User: What surface of the target does the binder cover?

Expert: It covers mainly the strands of an Asp23/Gls24 family envelope stress response protein from Thermosipho, plus neighboring loop and helix residues. The binder is an antibody Fv, with heavy (HC) and light (LC) chains each numbered sequentially. All structures and binding effects here are computed, not measured.

User: These are the starting sequences.

Target: MEFEQGSINISDEVLKEIAFRSFIEILNPEEKDVKKLKKNIEIERTPDDNVIVYVKTVAPYGQSLVEFGKKIMKNISENIQRMTELQVTAVNVSITDVVEKIETAQKEEEE

Binder: VH: QVQLKQSGAELVRPGASVKLSCKASGYDLTKGHINWLKKRPGQGLEWIARILPSFDIVYYNENFKDKATLTAEKSSSNVYMQLSSLTSEDSAVYFCARLIRVGPGSSTYILDVWGTGTTVTVSS VL: DIVMTQSQKFMSTSGGDRVSITCKTSQNVKKYVAWFQQKPGQSPKLLIYSASNRHTGVSDRFTGSGSGTEFIFTISYAQSEDLADYFCHQLYNLPYTFGAGTKLELK

In silico complex, binder last:
């Protein structure tokens, strides 16, 4: 981003951190050690310097998968735009599995 | 070091399907997109689709959305393109190519590494 | 779709001369044009990206310029190993599109 006195450059690692935190807010896992889930976030920049986010996740059983995905899309998009003023072109959410409860599935996976 | 190795030539009948493979070596397949392109004599390259393998995200050219299907097998570092309902118009050389960023934090992407191409011939 | 137009299908060289190939786009693509070299039976080789940046290992005899809708690719001193097809390609918007190519031939 250009300003009269210079420029501000926002790295993909910063964007990934914002997206990751926003994703965790929606996923709401019981376990505190969630750093490994950051690998499920990827950032792409468009030629117009807009942002595309890719998210891979499991979803809780018994609720709308579409609404779960939309919550993730909304929270990531809003937080990136609010914190960086970059436009988010898309948030692509891939639901790879359905689990009974996030705390149960996460305890099993850490093992 | 980075290589994309493509499967061998295919001779197929009209109406059949064929599955082409592109094996990545020398880099992590989960980084970047693998693209598929079609080359016919006397014509420019046509972009078919690209896949982000770790996310199973595929972007298709509208002209190929009913022709091509991309999948990935991360464990074997393979990306596949299936072509369905083959006609003589599908006879071509098909390339896979890696789309990556030129450097950390860059918004610039390039098709830097190309496979050797797979010739598909649809017999009449 | 963004149409990439290379008006010259063929160009000739006697060797040692300067060769320039023009690519025009149907829409503004800023600097997001790349140039490729392809020899018979081989896969394309990236030469220039972002209109003017040489890819790693590419000879400084190859240069690119332009922005927006008109781009020029230049070979400063054409050599026999430069006999090939050259085509432009845009990475600005999906679907990615390519020029039909310009074949550089020996006079």
């Amino acid at each position: 981003m250009e300003f009269e006195q210079g420029s501000i450059n926002i790295s993909d690692e910063v964007l990934k951190e914002i997206a990751f935190r926003s994703f965790i807010e929606i996923l709401n896992p019981e376990e505190k050690d969630v750093k490994k889930l950051k690998k499920n976030i990827e950032i792409e920049r468009t030629p117009d310097d807009n942002v595309i986010v890719y998210v891979k996740t499991v979803a809780p059983y018994g609720q709308s998968l579409v609404e779960f995905g939309k919550k993730i899309m909304k929270n990531i998009s809003e937080n990136i735009q609010r914190m960086t003023e970059l436009q988010v072109t898309a948030v692509n959410v891939s639901i790879t599995d359905v689990v009974e409860k996030i705390e149960t599935a996460q305890k099993e996976e850490e093992e | 070091q980075v290589q994309l190795k493509q499967s061998g030539a295919e001779l197929v009948r009209p109406g059949a399907s064929v599955k082409l493979s592109c094996k990545a070596s020398g880099y992590d397949l989960t980084k970047g997109h693998i693209n598929w392109l079609k080359k016919r004599p006397g014509q420019g390259l046509e972009w078919i689709a690209r896949i982000l393998p770790s996310f199973d995200i595929v972007y298709y050219n509208e002209n190929f959305k009913d022709k091509a299907t991309l999948t990935a097998e991360k464990s074997s570092s393979n990306v596949y393109m299936q072509l369905s309902s083959l006609t003589s118009e599908d006879s071509a050389v098909y390339f896979c190519a890696r789309l990556i960023r030129v450097g950390p934090g860059s918004s610039t992407y390039i098709l830097d590494v190309w496979g050797t191409g797979t010739t598909v011939t649809v017999s009449s | 779709d963004i149409v990439m137009t290379q008006s010259q299908k063929f160009m000739s060289t006697s060797g040692g001369d300067r060769v320039s190939i023009t690519c025009k786009t149907s829409q503004n693509v800023k600097k997001y044009v790349a140039w490729f070299q392809q020899k018979p039976g081989q896969s394309p080789k990236l030469l220039i990206y972002s209109a003017s940046n040489r890819h790693t290992g590419v000879s400084d005899r190859f240069t690119g310029s332009g922005s927006g809708t008109e781009f020029i690719f230049t070979i400063s001193y054409a050599q026999s190993e430069d006999l090939a097809d050259y085509f432009c390609h845009q990475l600005y918007n999906l679907p990615y599109t390519f020029g039909a190519g310009t074949k550089l031939e020996l006079k």

What happens with HC R to Q at position 50, Y to H at 59 and Y to W at 109?

Expert: Predicted binding is weaker. Originally, HC R50 forms a salt bridge with target E44, HC Y59 hydrogen-bonds to target Y54 and N92, and HC Y109 lies against target E44 and R45. The candidate has no reliable pose, and no single change can be blamed.

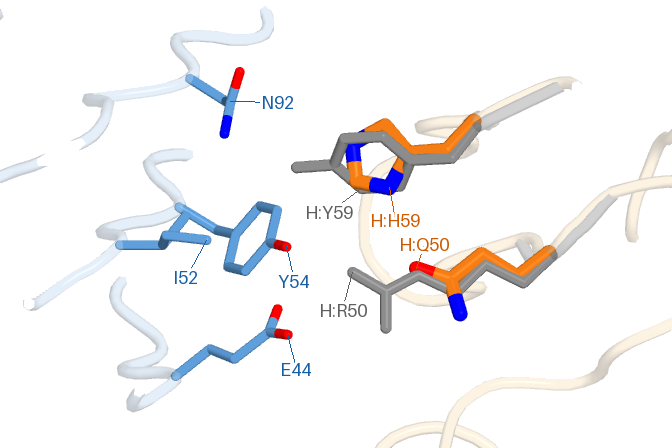
HC Y to H at 59 and R to Q at 50, overlaid on the earlier pose near target E44, Y54 and N92, with old side chains gray, new ones orange and target residues blue. Throughout, dashed lines are the polar contacts of just the one model drawn; the text follows the consensus of the predictions, so the two can differ.

User: And LC Y to W at position 92?

Expert: The calculation disfavors it. The tyrosine rests on target P47 and D48 and hydrogen-bonds to D48. Tryptophan is bulkier and lacks the hydroxyl, which may be why no dependable pose emerges.

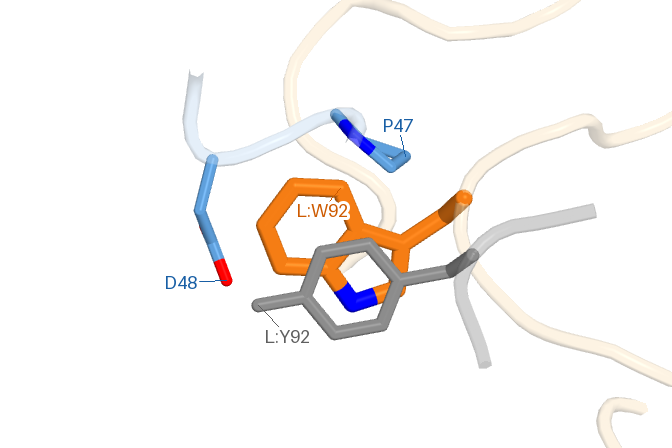
LC Y to W at 92, beside target P47 and D48.

User: What about HC R to F at position 50?

Expert: It is inferior by the score. Phenylalanine cannot replace the salt bridge to target E44, a plausible cost, though the pose is too uncertain to tell.

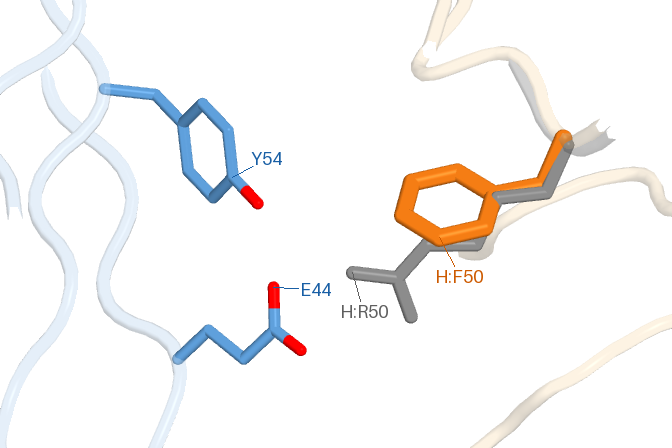
HC R to F at 50, overlaid on the earlier pose near target E44 and Y54.

User: HC F to I at position 55, with LC L to T at 91?

Expert: Predicted binding weakens. HC F55 spreads across target N40 to E42 and Y54 to K56, whereas LC L91 only grazes target P47. I suspect the lost ring, but the changes come together and the new pose is unreliable.

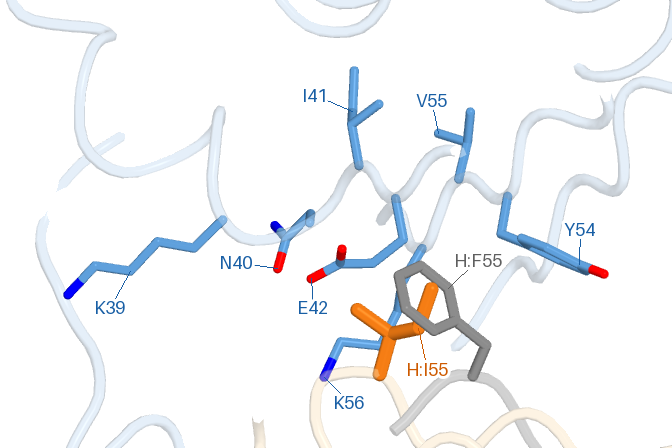
HC F to I at 55, among target N40 to E42 and Y54 to K56.

User: And HC F to Y at position 55?

Expert: The score is about level. Tyrosine keeps most of the packing and the backbone hydrogen bond to target S94, suggesting that either ring fits. The starting design remains the running best.

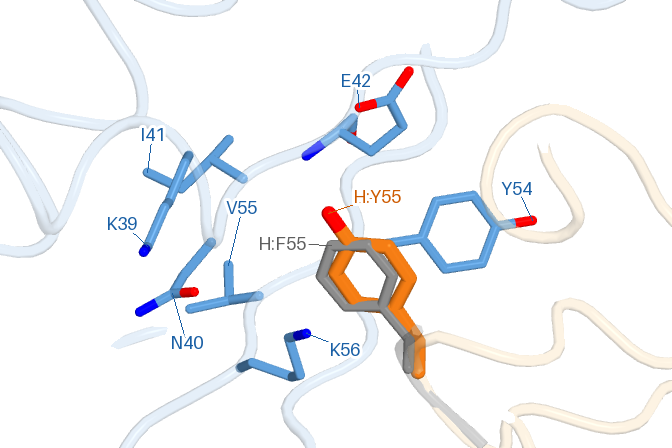
HC F to Y at 55, among target N40 to E42 and Y54 to K56.

User: What does HC I to N at position 57 do?

Expert: Predicted binding is far stronger, making this the running best. Isoleucine touches target Y54, while asparagine also reaches target N92, so a small polar group may suit this partly polar spot. HC R50 replaces HC Y59 in hydrogen-bonding to target Y54, and HC K74 is no longer close to the like-charged target K56.

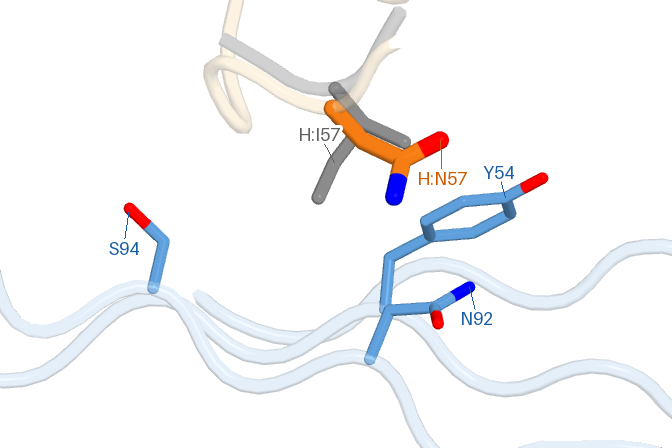
HC I to N at 57, near target Y54, N92 and S94.

User: HC H to Y at position 33, with N to V at 57?

Expert: This pair is disfavored by the calculation. HC Y33 hydrogen-bonds to target E44, which histidine hardly touched, but HC V57 and Y59 both lose contact with target N92. That fits a preference for polarity at HC 57, without isolating it.

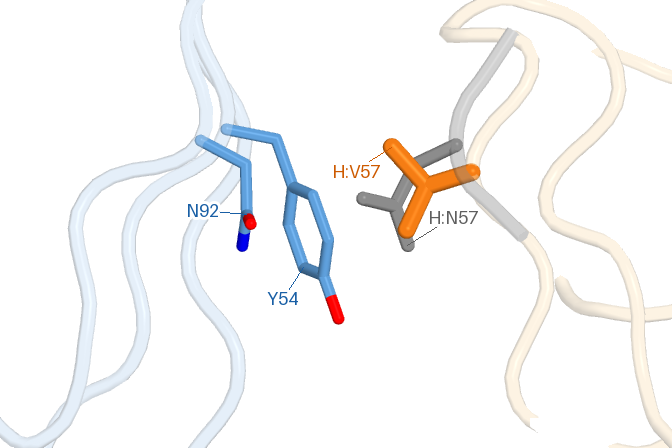
HC N to V at 57, near target Y54 and N92.

User: HC H to F at position 33, N to Q at 57 and R to S at 101?

Expert: Predicted binding is essentially unchanged. HC F33 gains packing on target E44 and Y54, HC Q57 loses target N92, and HC S101 gives up the salt bridge to target D12. Gains and losses may cancel.

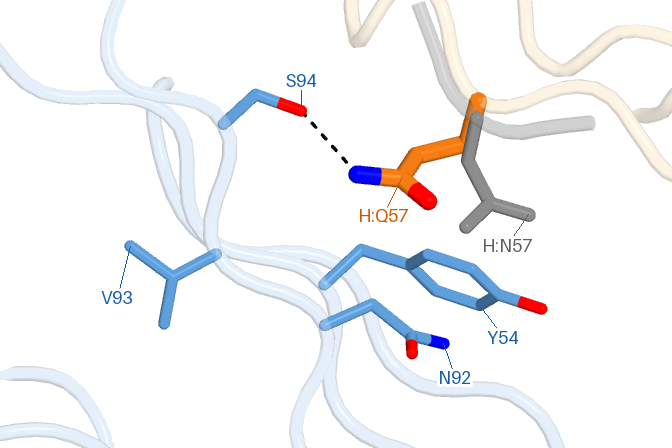
HC N to Q at 57, near target Y54 and N92 to S94.

User: HC R to N at position 50 and S to K at 107, plus LC K to F at 30?

Expert: The candidate is far inferior by the score and has no trustworthy pose. It removes salt bridges from HC R50 to target E44 and from LC K30 to target D48. It also puts a positive charge where HC S107 touched target R45. Any of these could hurt.

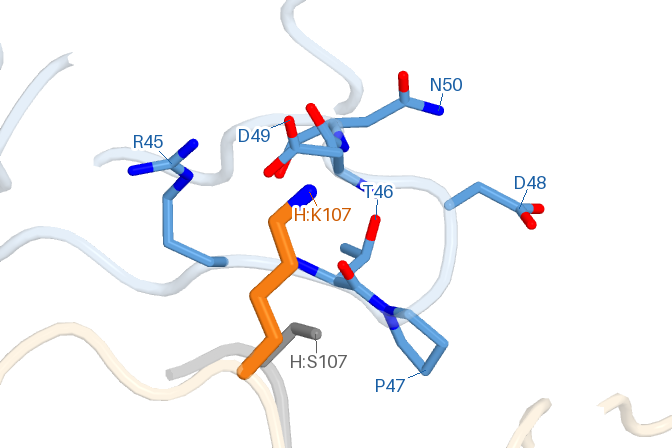
HC S to K at 107, overlaid on the earlier pose near target R45 to D48.

User: HC S to A at position 54, with Y to N at 109?

Expert: Predicted binding is weaker. Alanine preserves the backbone hydrogen bond to target K56. HC N109 only brushes target E44 and loses tyrosine's hydrogen bond to the target R45 backbone, making it the likelier cause.

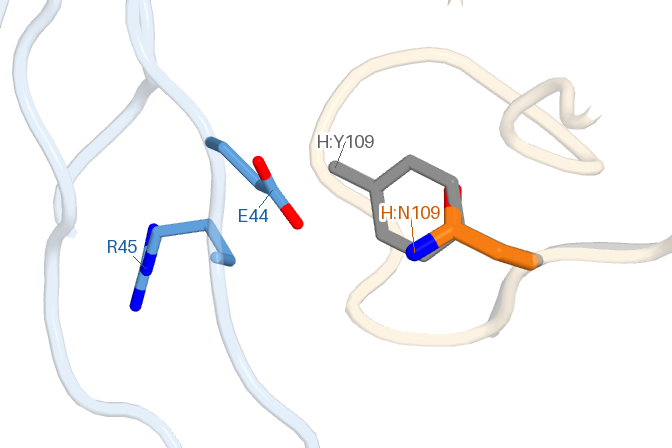
HC Y to N at 109, beside target E44 and R45.

User: HC L to Y at position 52, with S to W at 54?

Expert: The calculation favors the pair, which becomes the running best. HC Y52 lies on target Y54, as leucine did. HC W54 keeps the backbone bond to target K56 and adds packing against it and target N40 to E42. The broader coverage apparently outweighs HC R50 losing its bonds to target E44 and Y54.

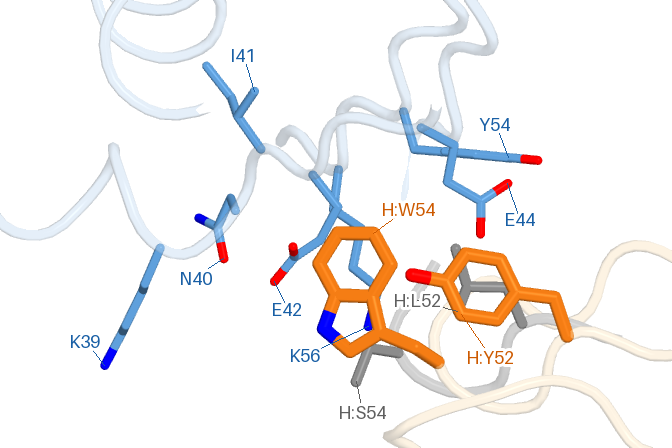
HC S to W at 54 and L to Y at 52, near target K39 to E42, Y54 and K56.

User: HC P to D at position 104?

Expert: The score hardly moves. Proline has no lasting target contact, while aspartate touches target D12 but brings a like charge, perhaps offsetting any gain.

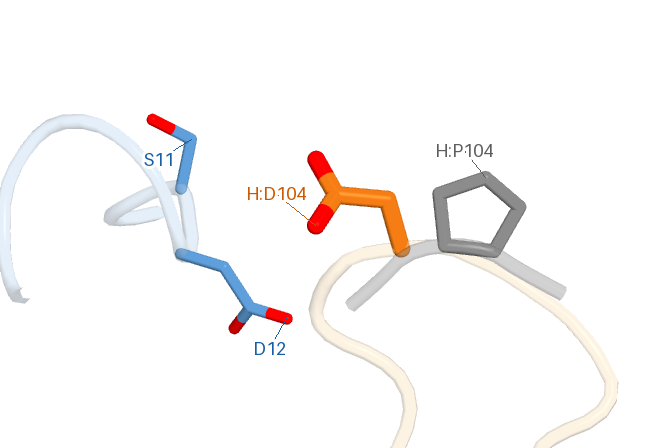
HC P to D at 104, near target S11 and D12.

User: HC Y to E at position 109, plus LC Y to F at 32 and Y to R at 92?

Expert: Predicted binding is much weaker. LC R92 forms a salt bridge with target D48 but loses tyrosine's packing on target P47 and D48. LC F32 loses a hydrogen bond to the target P47 backbone. HC 109 loses its light contact with target E44 and R45, possibly because E44 repels glutamate. The individual costs cannot be separated.

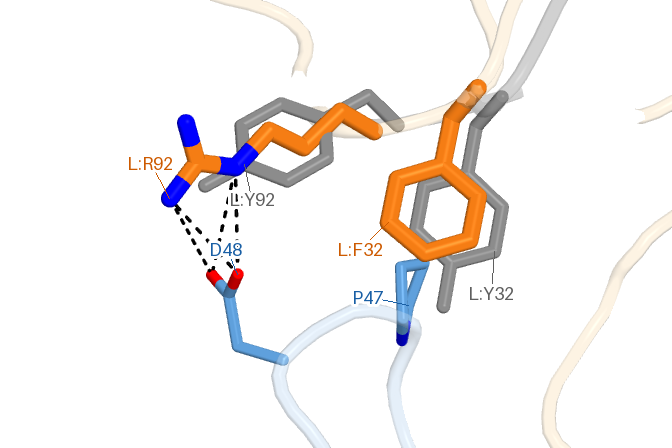
LC Y to R at 92 and Y to F at 32, beside target P47 and D48.

User: HC H to F at position 33, R to K at 101 and P to D at 104?

Expert: This candidate is superior by the score and becomes the running best. HC 33 trades a hydrogen bond to target E44 for packing on target Y54, and HC R50 regains its salt bridge to E44. HC K101 preserves the bridge to target D12, with HC D104 nearby, and HC W54 shifts toward target K39. No change earns the credit alone.

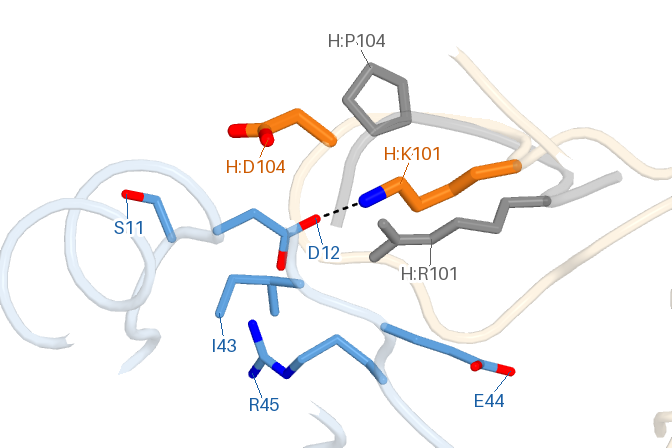
HC R to K at 101 and P to D at 104, near target D12 and I43 to R45.

User: HC D to G at position 104, with LC Y to F at 32?

Expert: The calculation shows no real preference. Glycine removes the like charge near target D12, and phenylalanine still rests on target P47. Neither the aspartate nor the hydroxyl appears essential here.

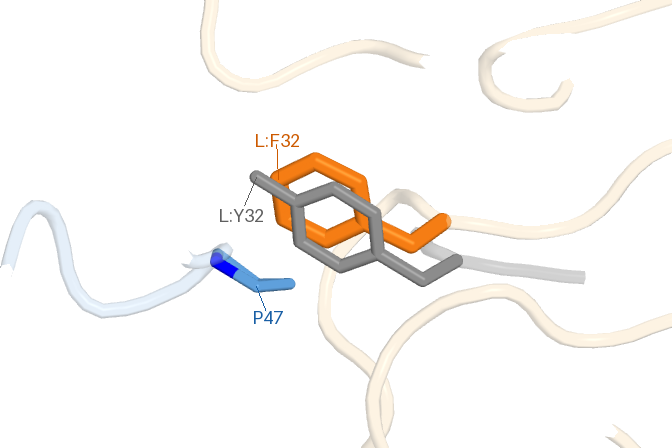
LC Y to F at 32, beside target P47.

User: HC Y to L at position 52, with W to S at 54?

Expert: This reversal is disfavored by the calculation. HC L52 loses tyrosine's contact with target E42. HC S54 keeps the backbone bond to target K56 but loses tryptophan's packing on target K39 and K56 and its hydrogen bonds to K39 and N40. That again supports the aromatic pair.

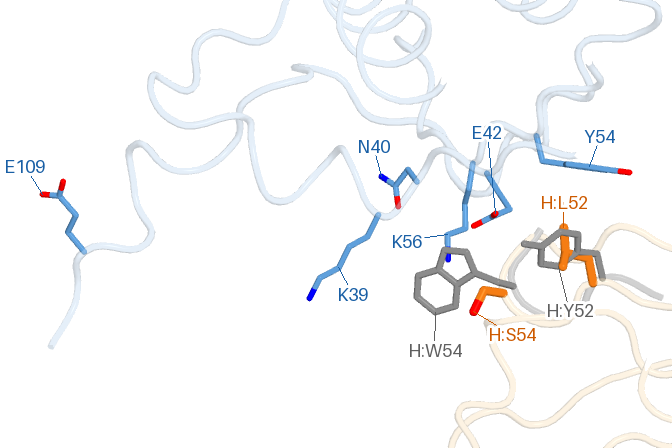
HC W to S at 54 and Y to L at 52, near target K39, N40, E42, Y54 and K56.

User: HC Y to I at position 109, with LC Y to P at 92?

Expert: Predicted binding comes out weaker. HC I109 loses contact with target E44, and LC P92 keeps target P47 but loses the packing and hydrogen bond with D48. New contacts elsewhere apparently fail to compensate.

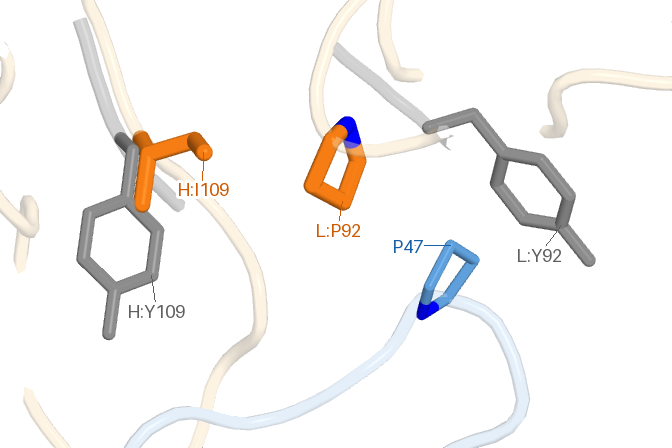
LC Y to P at 92 and HC Y to I at 109, with the old binder overlaid on the new pose near target P47.

User: Which design is best overall?

Expert: The one carrying HC F33, Y52, W54, N57, K101 and D104. Its predicted binding is far stronger than the start's, and its modelled interface is confident.

Its sequence is: VH: QVQLKQSGAELVRPGASVKLSCKASGYDLTKGFINWLKKRPGQGLEWIARIYPWFDNVYYNENFKDKATLTAEKSSSNVYMQLSSLTSEDSAVYFCARLIKVGDGSSTYILDVWGTGTTVTVSS VL: DIVMTQSQKFMSTSGGDRVSITCKTSQNVKKYVAWFQQKPGQSPKLLIYSASNRHTGVSDRFTGSGSGTEFIFTISYAQSEDLADYFCHQLYNLPYTFGAGTKLELK

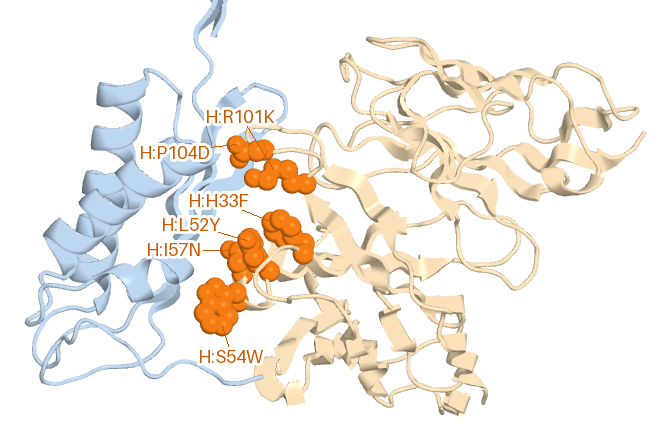
The final complex, with target pale blue, binder pale orange and side chains that differ from the start as orange spheres.

User: What does this target want from a binder?

Expert: The predictions favor aromatic side chains at HC 52, 54 and 55, covering target K39 to E42 and Y54 to K56, and a small polar asparagine at HC 57 beside target Y54. They also favor keeping tyrosine at LC 92 against target P47 and D48, and probably at HC 109 against target E44.

Positive side chains meet the target's acids: HC R50 at E44, LC K30 at D48 and HC K101 at D12. Only the arginine is supported by a lone change, and HC 101 seems more flexible, as do HC 104 and LC 32.

The calculations argue against replacing HC R50 or LC Y92, shrinking the aromatic pair at HC 52 and 54 and, less certainly, losing the ring at HC 55 or 109.